How can a binder hold a surface that combines exposed backbone, aromatic rings, an arginine and a glutamate-rich loop? This site on an acyl-CoA thioesterase from Terriglobia poses that problem to a nanobody. Every structure and every effect on binding here is computed, not measured.

Target sequence: MSTRAPFAWRSRIRFVDTDASCRIHYSALFRHLETAEDEFMRSLGFAYSERAPAHLSYPRVHVEADYLAALRYDDPIYITVGVSKLGTSSYTLEFNVYLEETSEVAASGIVTVVCMSTKTQKACPLPEDLREALSGQRT

Starting nanobody: DVQLQESGGGLVQAGGSLRLSCAASGSIDSFFLVGWWRQAPGKEREFVARITDDGDIRLADSVKGRFTISIDSAENTLALQMNRLKPEDTAVYYCFAVGNYEYWGQGTQVTVSS

Backbone model:
């Protein structure tokens, strides 16, 4: 059977991510999600570190997170990334953060990204190759 | 594209044993995490056991001392040895593996009669 498996990225909660209680600071989660997003896009051939077309930008316009179990210093984790929505000019990525020890979901999140013309400062259609790549990753 | 296929499920009396096997179409050694989850009717999926690529093994408290998880690299399979089975162990058992993607098998039914 062919299964539509989500992209996965392995990570670890670092000391710098935590507050005095040794739990992840609420804002540090987004740094891990952003790295997972970067690696997901790289896996599709759209690495952010490569030059984007000068006429397009990809602002993030919405983020959400739910904290479901404790994430502590030195916890090994992995983060899955999939596409939950794909619009004409935007896409929404969904994330699940798993504790490697128990395979328990510890957090979840979404990020919505808009394709924007740098000339008009307005939303514009996703490039066709990007749309095709994202469509293959729908959850 | 990796496929996972479970086998070895079936009907067994309480106190009995079963050995589940999970065959992978790609190299099982390429995953950083492999393991088993189970789902009883009307319940959410429940973690059973996993092995990480450094050889660390974790079992759920409900199966410690009764279940053993192992990898046979020569056969390219993941195994779950289930001993002293209880009616509460009745569930569909799913193999999973995580590398660049998270993969799941279709599941195999284990039924433990009293």
């Amino acid at each position: 059977m062919s299964t539509r498996a989500p992209f996965a990225w392995r990570s670890r909660i670092r000391f710098v991510d935590t507050d005095a209680s040794c739990r992840i600071h609420y804002s540090a989660l987004f740094r891990h999600l952003e790295t997972a997003e970067d690696e997901f896009m790289r896996s599709l051939g759209f690495a952010y570190s490569e030059r984007a077309p000068a006429h397009l930008s990809y602002p993030r316009v919405h983020v959400e997170a739910d904290y479901l179990a404790a994430l502590r210093y030195d916890d090994p984790i992995y983060i899955t990334v999939g596409v939950s929505k794909l619009g004409t000019s935007s896409y929404t990525l969904e994330f699940n953060v798993y504790l490697e020890e128990t395979s328990e979901v510890a957090a979840s999140g979404i990020v919505t990204v808009v394709c924007m013309s740098t000339k008009t400062q307005k939303a514009c259609p996703l490039p066709e190759d990007l749309r095709e790549a994202l469509s293959g990753q729908r959850t | 594209d990796v496929q996972l296929q479970e086998s070895g499920g079936g009907l067994v009396q309480a106190g009995g044993s079963l050995r589940l096997s999970c065959a992978a179409s790609g190299s099982i050694d390429s995953f950083f995490l492999v393991g088993w989850w189970r789902q009883a009717p009307g319940k959410e999926r429940e973690f059973v056991a996993r092995i990480t690529d450094d050889g660390d093994i974790r079992l759920a408290d409900s199966v410690k001392g009764r279940f053993t998880i192992s990898i046979d690299s020569a056969e390219n399979t993941l195994a779950l040895q289930m001993n002293r089975l209880k009616p509460e162990d009745t569930a569909v058992y799913y193999c999973f593996a995580v590398g660049n993607y998270e993969y799941w098998g279709q599941g195999t039914q284990v039924t433990v009669s009293s």

Numbering runs sequentially along each chain, and residues belong to the nanobody unless marked as the target's.

## Mutant 1: position 96

What does Phe96Tyr do in CDR3? Predicted affinity is higher. Phenylalanine only grazes target Tyr78 and Ser103, whereas tyrosine hydrogen-bonds to that serine, so the added hydroxyl probably explains the gain. This mutant becomes the working design.

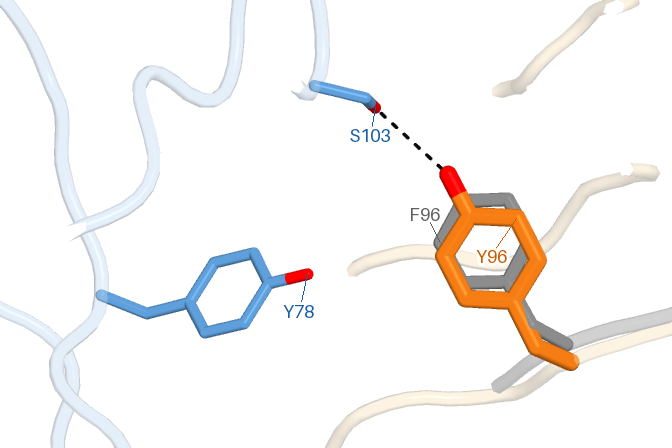
Phe96Tyr, with the old side chain gray, the new one orange, and target Tyr78 and Ser103 blue. These views use one predicted model apiece and draw its polar contacts as dashes; only those that persist from model to model count as bonds in the text.

## Mutant 2: position 100

How does Asn100Arg fare in CDR3? It is predicted to bind far more weakly and is dropped. Asn100 makes a backbone-to-backbone hydrogen bond with target Ala8, while the mutant cannot be placed reliably. Arginine's bulk or charge may hinder that close approach.

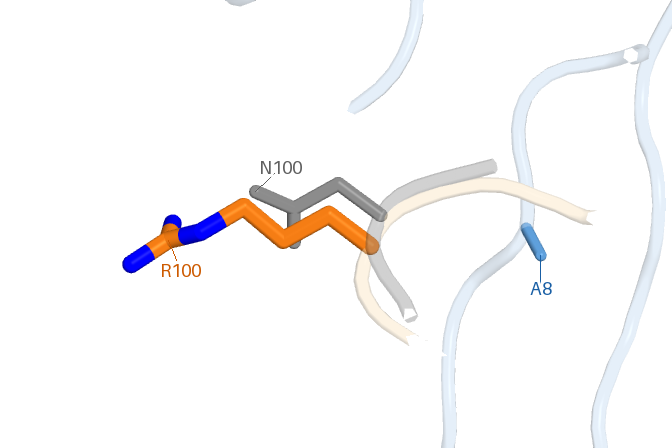
Asn100Arg beside target Ala8.

## Mutant 3: position 103

What follows from Tyr103Asn in CDR3? Predicted affinity is much lower, so tyrosine stays. It rests against target Ala5, and with asparagine no dependable complex emerges. A small polar amide may be unable to replace the ring's broad surface.

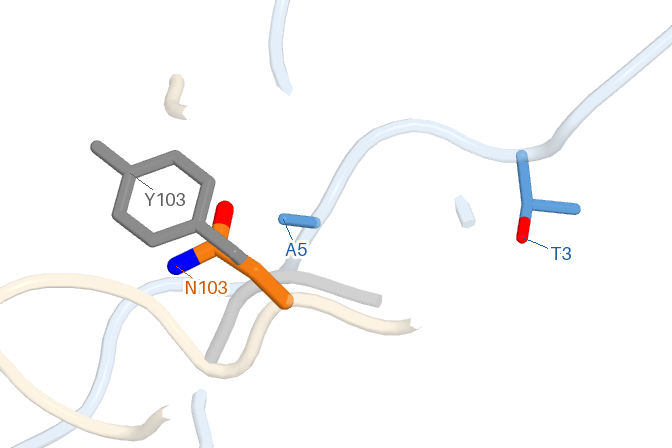
Tyr103Asn with target Thr3 and Ala5.

## Mutant 4: CDR1 and CDR3

What if Leu33Phe, Tyr96Phe, Tyr101Phe and Glu102Lys come together? The mutant is expected to be a far weaker binder and is discarded. The original residues touch target Glu100, Ser103, Ala5 to Phe7, Tyr78 and Thr80, and the new arrangement is uncertain. Losing the Tyr96 hydroxyl or reversing the charge at 102 could contribute.

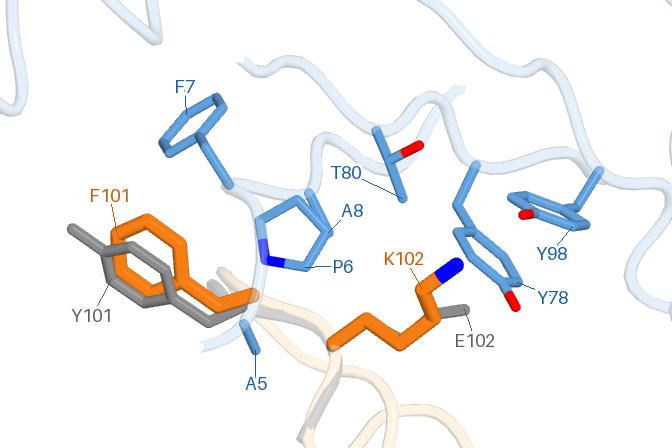
Glu102Lys and Tyr101Phe laid onto the earlier pose, near target Pro6, Phe7 and Tyr78.

## Mutant 5: position 102

What does Glu102Leu change in CDR3? The mutant is predicted to bind more tightly and becomes the working design. Leucine keeps the backbone hydrogen bond to target Pro6 and the packing against target Pro6 and Thr80. It trades a hydrogen bond to target Tyr78 for contact with target Tyr98, suggesting that this patch suits a nonpolar side chain. Elsewhere, Thr52 now packs against target Glu100, and Tyr96 against target Ser103.

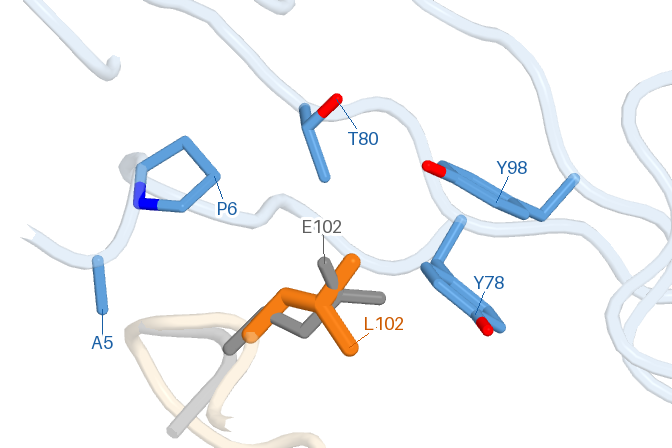
Glu102Leu among target Pro6, Tyr78, Thr80 and Tyr98.

## Mutant 6: position 32

How does CDR1 respond to Phe32Trp? Predicted affinity is lower, and the working design stands. The larger ring keeps target Arg10 and Tyr78 and reaches target Ala8 and Trp9, but Thr52 loses its packing against target Glu100. That loss may outweigh the extra reach.

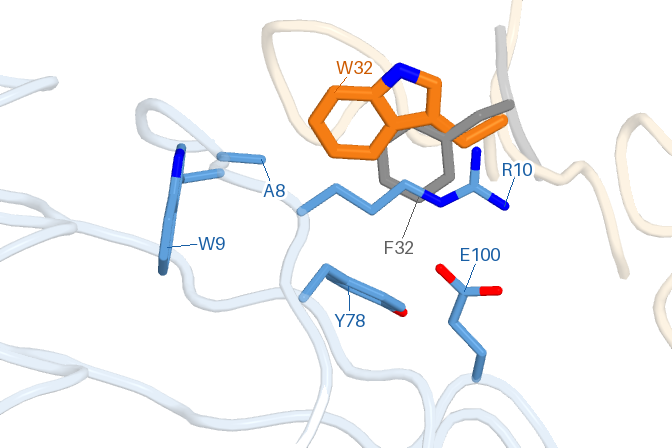
Phe32Trp with target Ala8, Trp9, Arg10 and Tyr78.

## Mutant 7: all three CDRs

What comes of combining Phe32Trp, Thr52Val, Arg58Lys and Asn100Ser? This is expected to be a stronger binder, and all four substitutions carry forward. Trp32 adds target Glu100 to its contacts with target Arg10 and Tyr78. In CDR2, Val52 still leans on target Glu100, while Lys58 gives up a salt bridge to target Glu101 but packs against it and target Thr102. Ser100 preserves the backbone bond to target Ala8.

Arg50 now forms a salt bridge with target Glu101, and framework Trp37 hydrogen-bonds to the backbone of target Thr102. These gains may offset Asp56 nearing the like-charged target Glu101 and Leu33 leaving target Glu100. This comparison alone credits no single substitution.

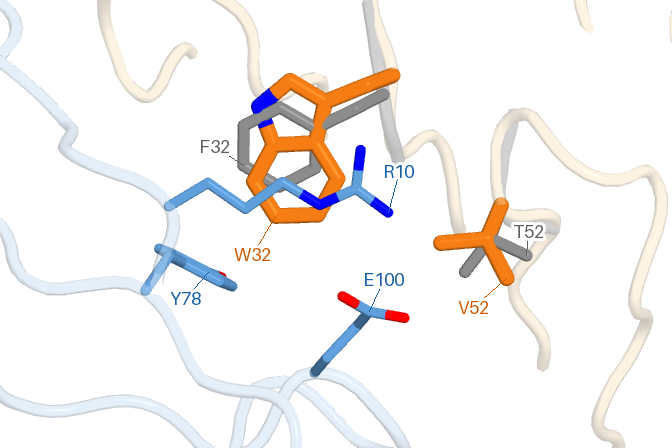
Phe32Trp and Thr52Val with target Arg10, Tyr78 and Glu100.

## Mutant 8: aromatic side chains

How do Trp32Tyr, Val98Tyr, Tyr101Phe and Leu102His fare together? Predicted affinity is far lower, and none is kept. Trp32 and Val98 both lie against target Tyr78, and Tyr101 and Leu102 against target Pro6. A ring at binder position 98 might crowd this region, but the mutant has no trustworthy placement to show it.

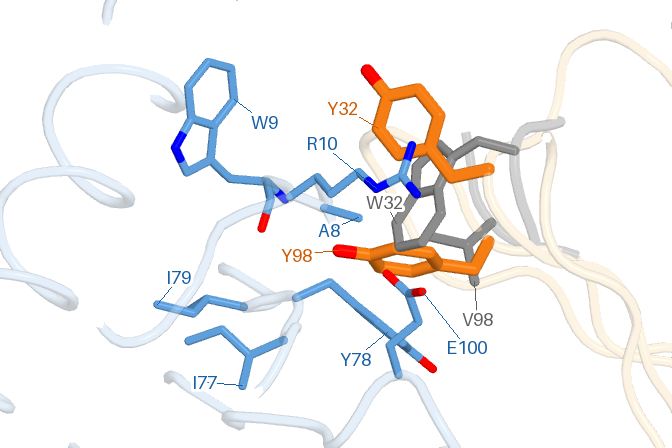
Trp32Tyr and Val98Tyr laid onto the earlier pose, near target Arg10 and Tyr78.

## Mutant 9: position 50

What does Arg50Tyr do in CDR2? The mutant is predicted to bind much more weakly, so arginine stays. Tyrosine touches target Glu100 and Glu101 but makes neither arginine's salt bridge to the latter nor its hydrogen bond to that residue's backbone. Leu33, Trp37 and Val52 also lose contacts. Packing apparently cannot replace a positive hydrogen-bond donor beside this acidic loop.

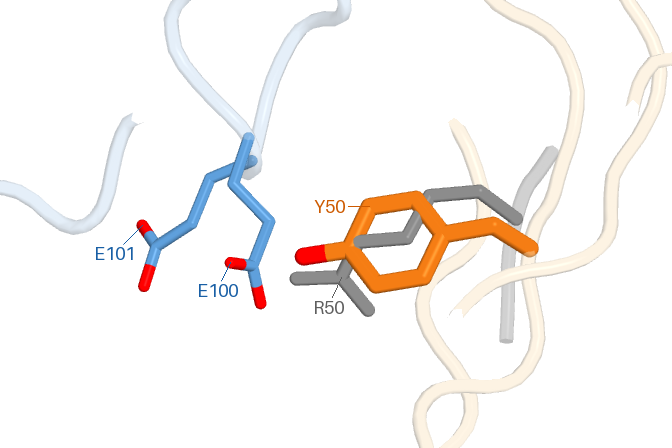
Arg50Tyr with target Glu100 and Glu101.

## Mutant 10: position 52

And Val52Pro, in the same loop? It is expected to be a far weaker binder and is set aside. Valine packs against target Glu100, which proline only brushes. The Arg50 salt bridge disappears too, although Asp56 is no longer close to target Glu101. Proline's constrained backbone may reshape CDR2.

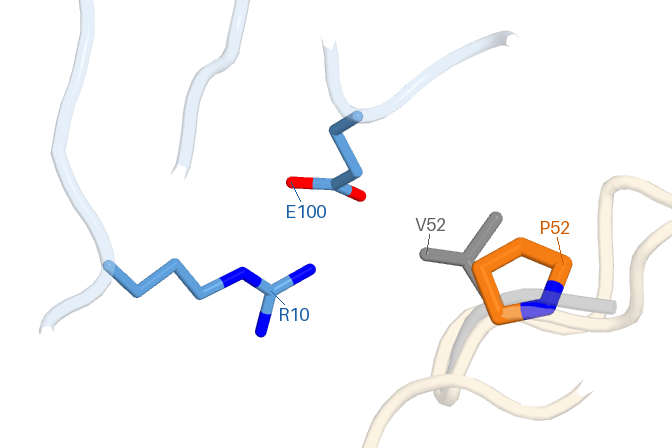
Val52Pro with target Arg10 and Glu100.

## Mutant 11: position 32 again

What happens with the reversion Trp32Phe? Predicted affinity is lower, so tryptophan remains. Both rings touch target Arg10, Tyr78 and Glu100, and Leu33 even regains target Glu100, so the contacts do not explain the drop. Mutant 6 shows the opposite preference, implying that the better ring depends on the surrounding residues.

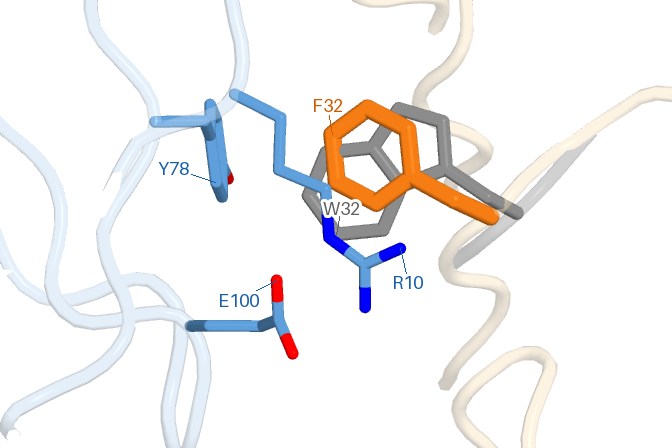
Trp32Phe with target Arg10, Tyr78 and Glu100.

## Mutant 12: CDR2 and CDR3

What results from Lys58Val, Gly99Ala, Ser100Ile and Leu102Ile? Binding is predicted to be far weaker, and the working design stands. Lys58 meets target Glu101 and Thr102, Gly99 skims target Ala8, and Ser100 and Leu102 bond to the target backbone. The mutant's position is unresolved, though isoleucines, which branch near the backbone, might disturb that pairing.

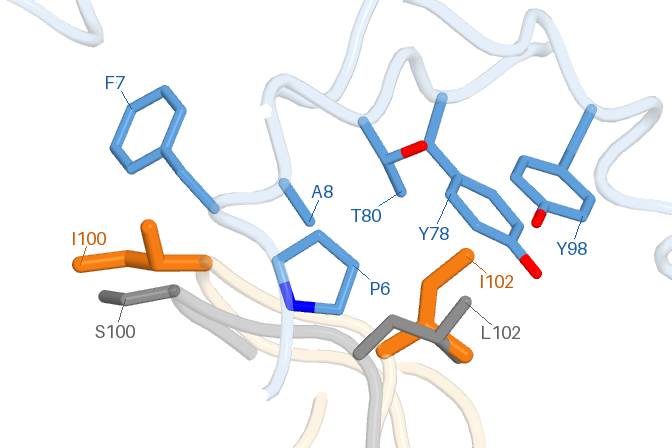
Leu102Ile and Ser100Ile laid onto the earlier pose, near target Pro6, Ala8 and Thr80.

## Mutant 13: positions 32, 50, 58 and 98

Where do Trp32Asp, Arg50Tyr, Lys58His and Val98Met lead? Predicted affinity is much lower, and the set is dropped. The original residues cover target Tyr78 and the acidic loop, and no reliable new contacts emerge. Arg50Tyr is harmful alone, and target Glu100 may also repel Asp32.

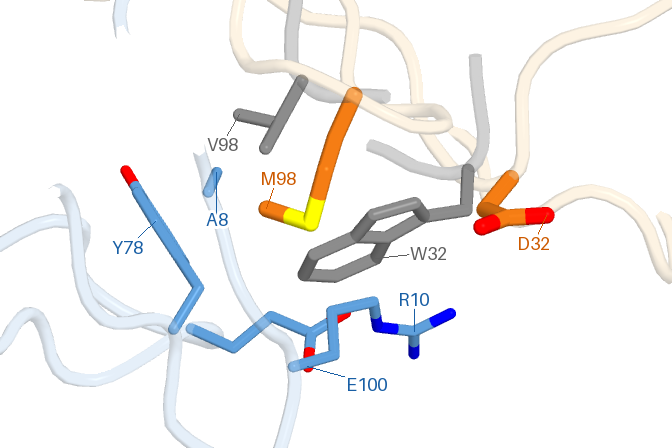
Trp32Asp and Val98Met with target Ala8, Arg10, Tyr78 and Glu100.

## Mutant 14: positions 50 and 98 to 100

What about Arg50Pro, Val98Glu, Gly99Trp and Ser100Thr? The mutant is expected to be a much weaker binder and is not kept. Its placement is uncertain. Proline removes the charge facing target Glu101, glutamate replaces a nonpolar neighbor of target Tyr78, and tryptophan adds bulk near target Ala8. Any of the four substitutions could contribute.

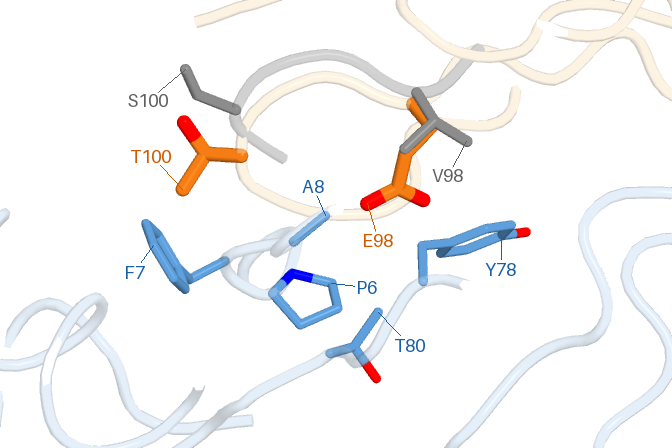
Ser100Thr and Val98Glu laid onto the earlier pose, near target Ala8 and Tyr78.

## Mutant 15: CDR1 and CDR2

How do Trp32Asp, Leu33Phe, Asp53Met and Lys58Tyr act together? The mutant is predicted to bind far more weakly and is discarded. Methionine cannot reproduce the Asp53 salt bridge to target Arg10, and the other substitutions replace residues touching target Tyr78 and the acidic loop. Without a dependable complex, the cause stays open.

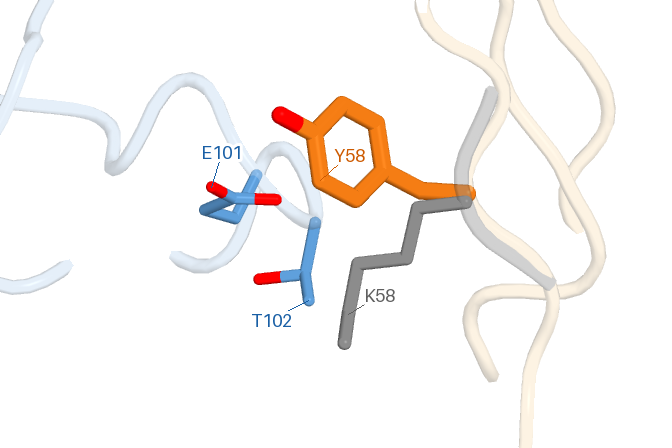
Lys58Tyr laid onto the earlier pose, near target Glu101 and Thr102.

## What this target wants

Mutant 7 is the best design, with far higher predicted affinity than the start and a confidently modelled interface. It carries Phe32Trp, Thr52Val, Arg58Lys, Phe96Tyr, Asn100Ser and Glu102Leu.

Final sequence: DVQLQESGGGLVQAGGSLRLSCAASGSIDSFWLVGWWRQAPGKEREFVARIVDDGDIKLADSVKGRFTISIDSAENTLALQMNRLKPEDTAVYYCYAVGSYLYWGQGTQVTVSS

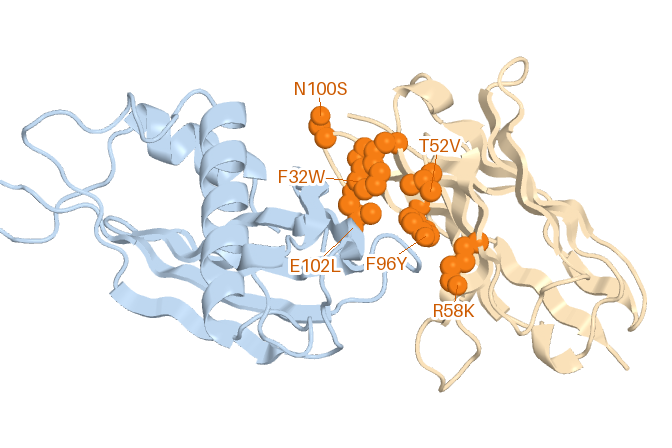
The final complex, with the target pale blue, the binder pale orange and the substituted side chains as orange spheres.

The predictions favor a CDR3 that pairs with the backbone of target Pro6 and Ala8, using a small polar residue at 100 and leucine at 102, with tyrosines at 101 and 103 alongside. Toward the target's acidic loop, they favor positive Arg50, a hydroxyl on the ring at 96, and compact valine or threonine at 52. An aromatic residue at 32, tryptophan in the final setting, covers target Arg10 and Tyr78, while Asp53 pairs with that arginine.

They disfavor tyrosine at 50, proline at 52, arginine at 100 and asparagine at 103. Aspartate at 32 and larger residues at 98 or 99 also look risky, though they appear only in combinations.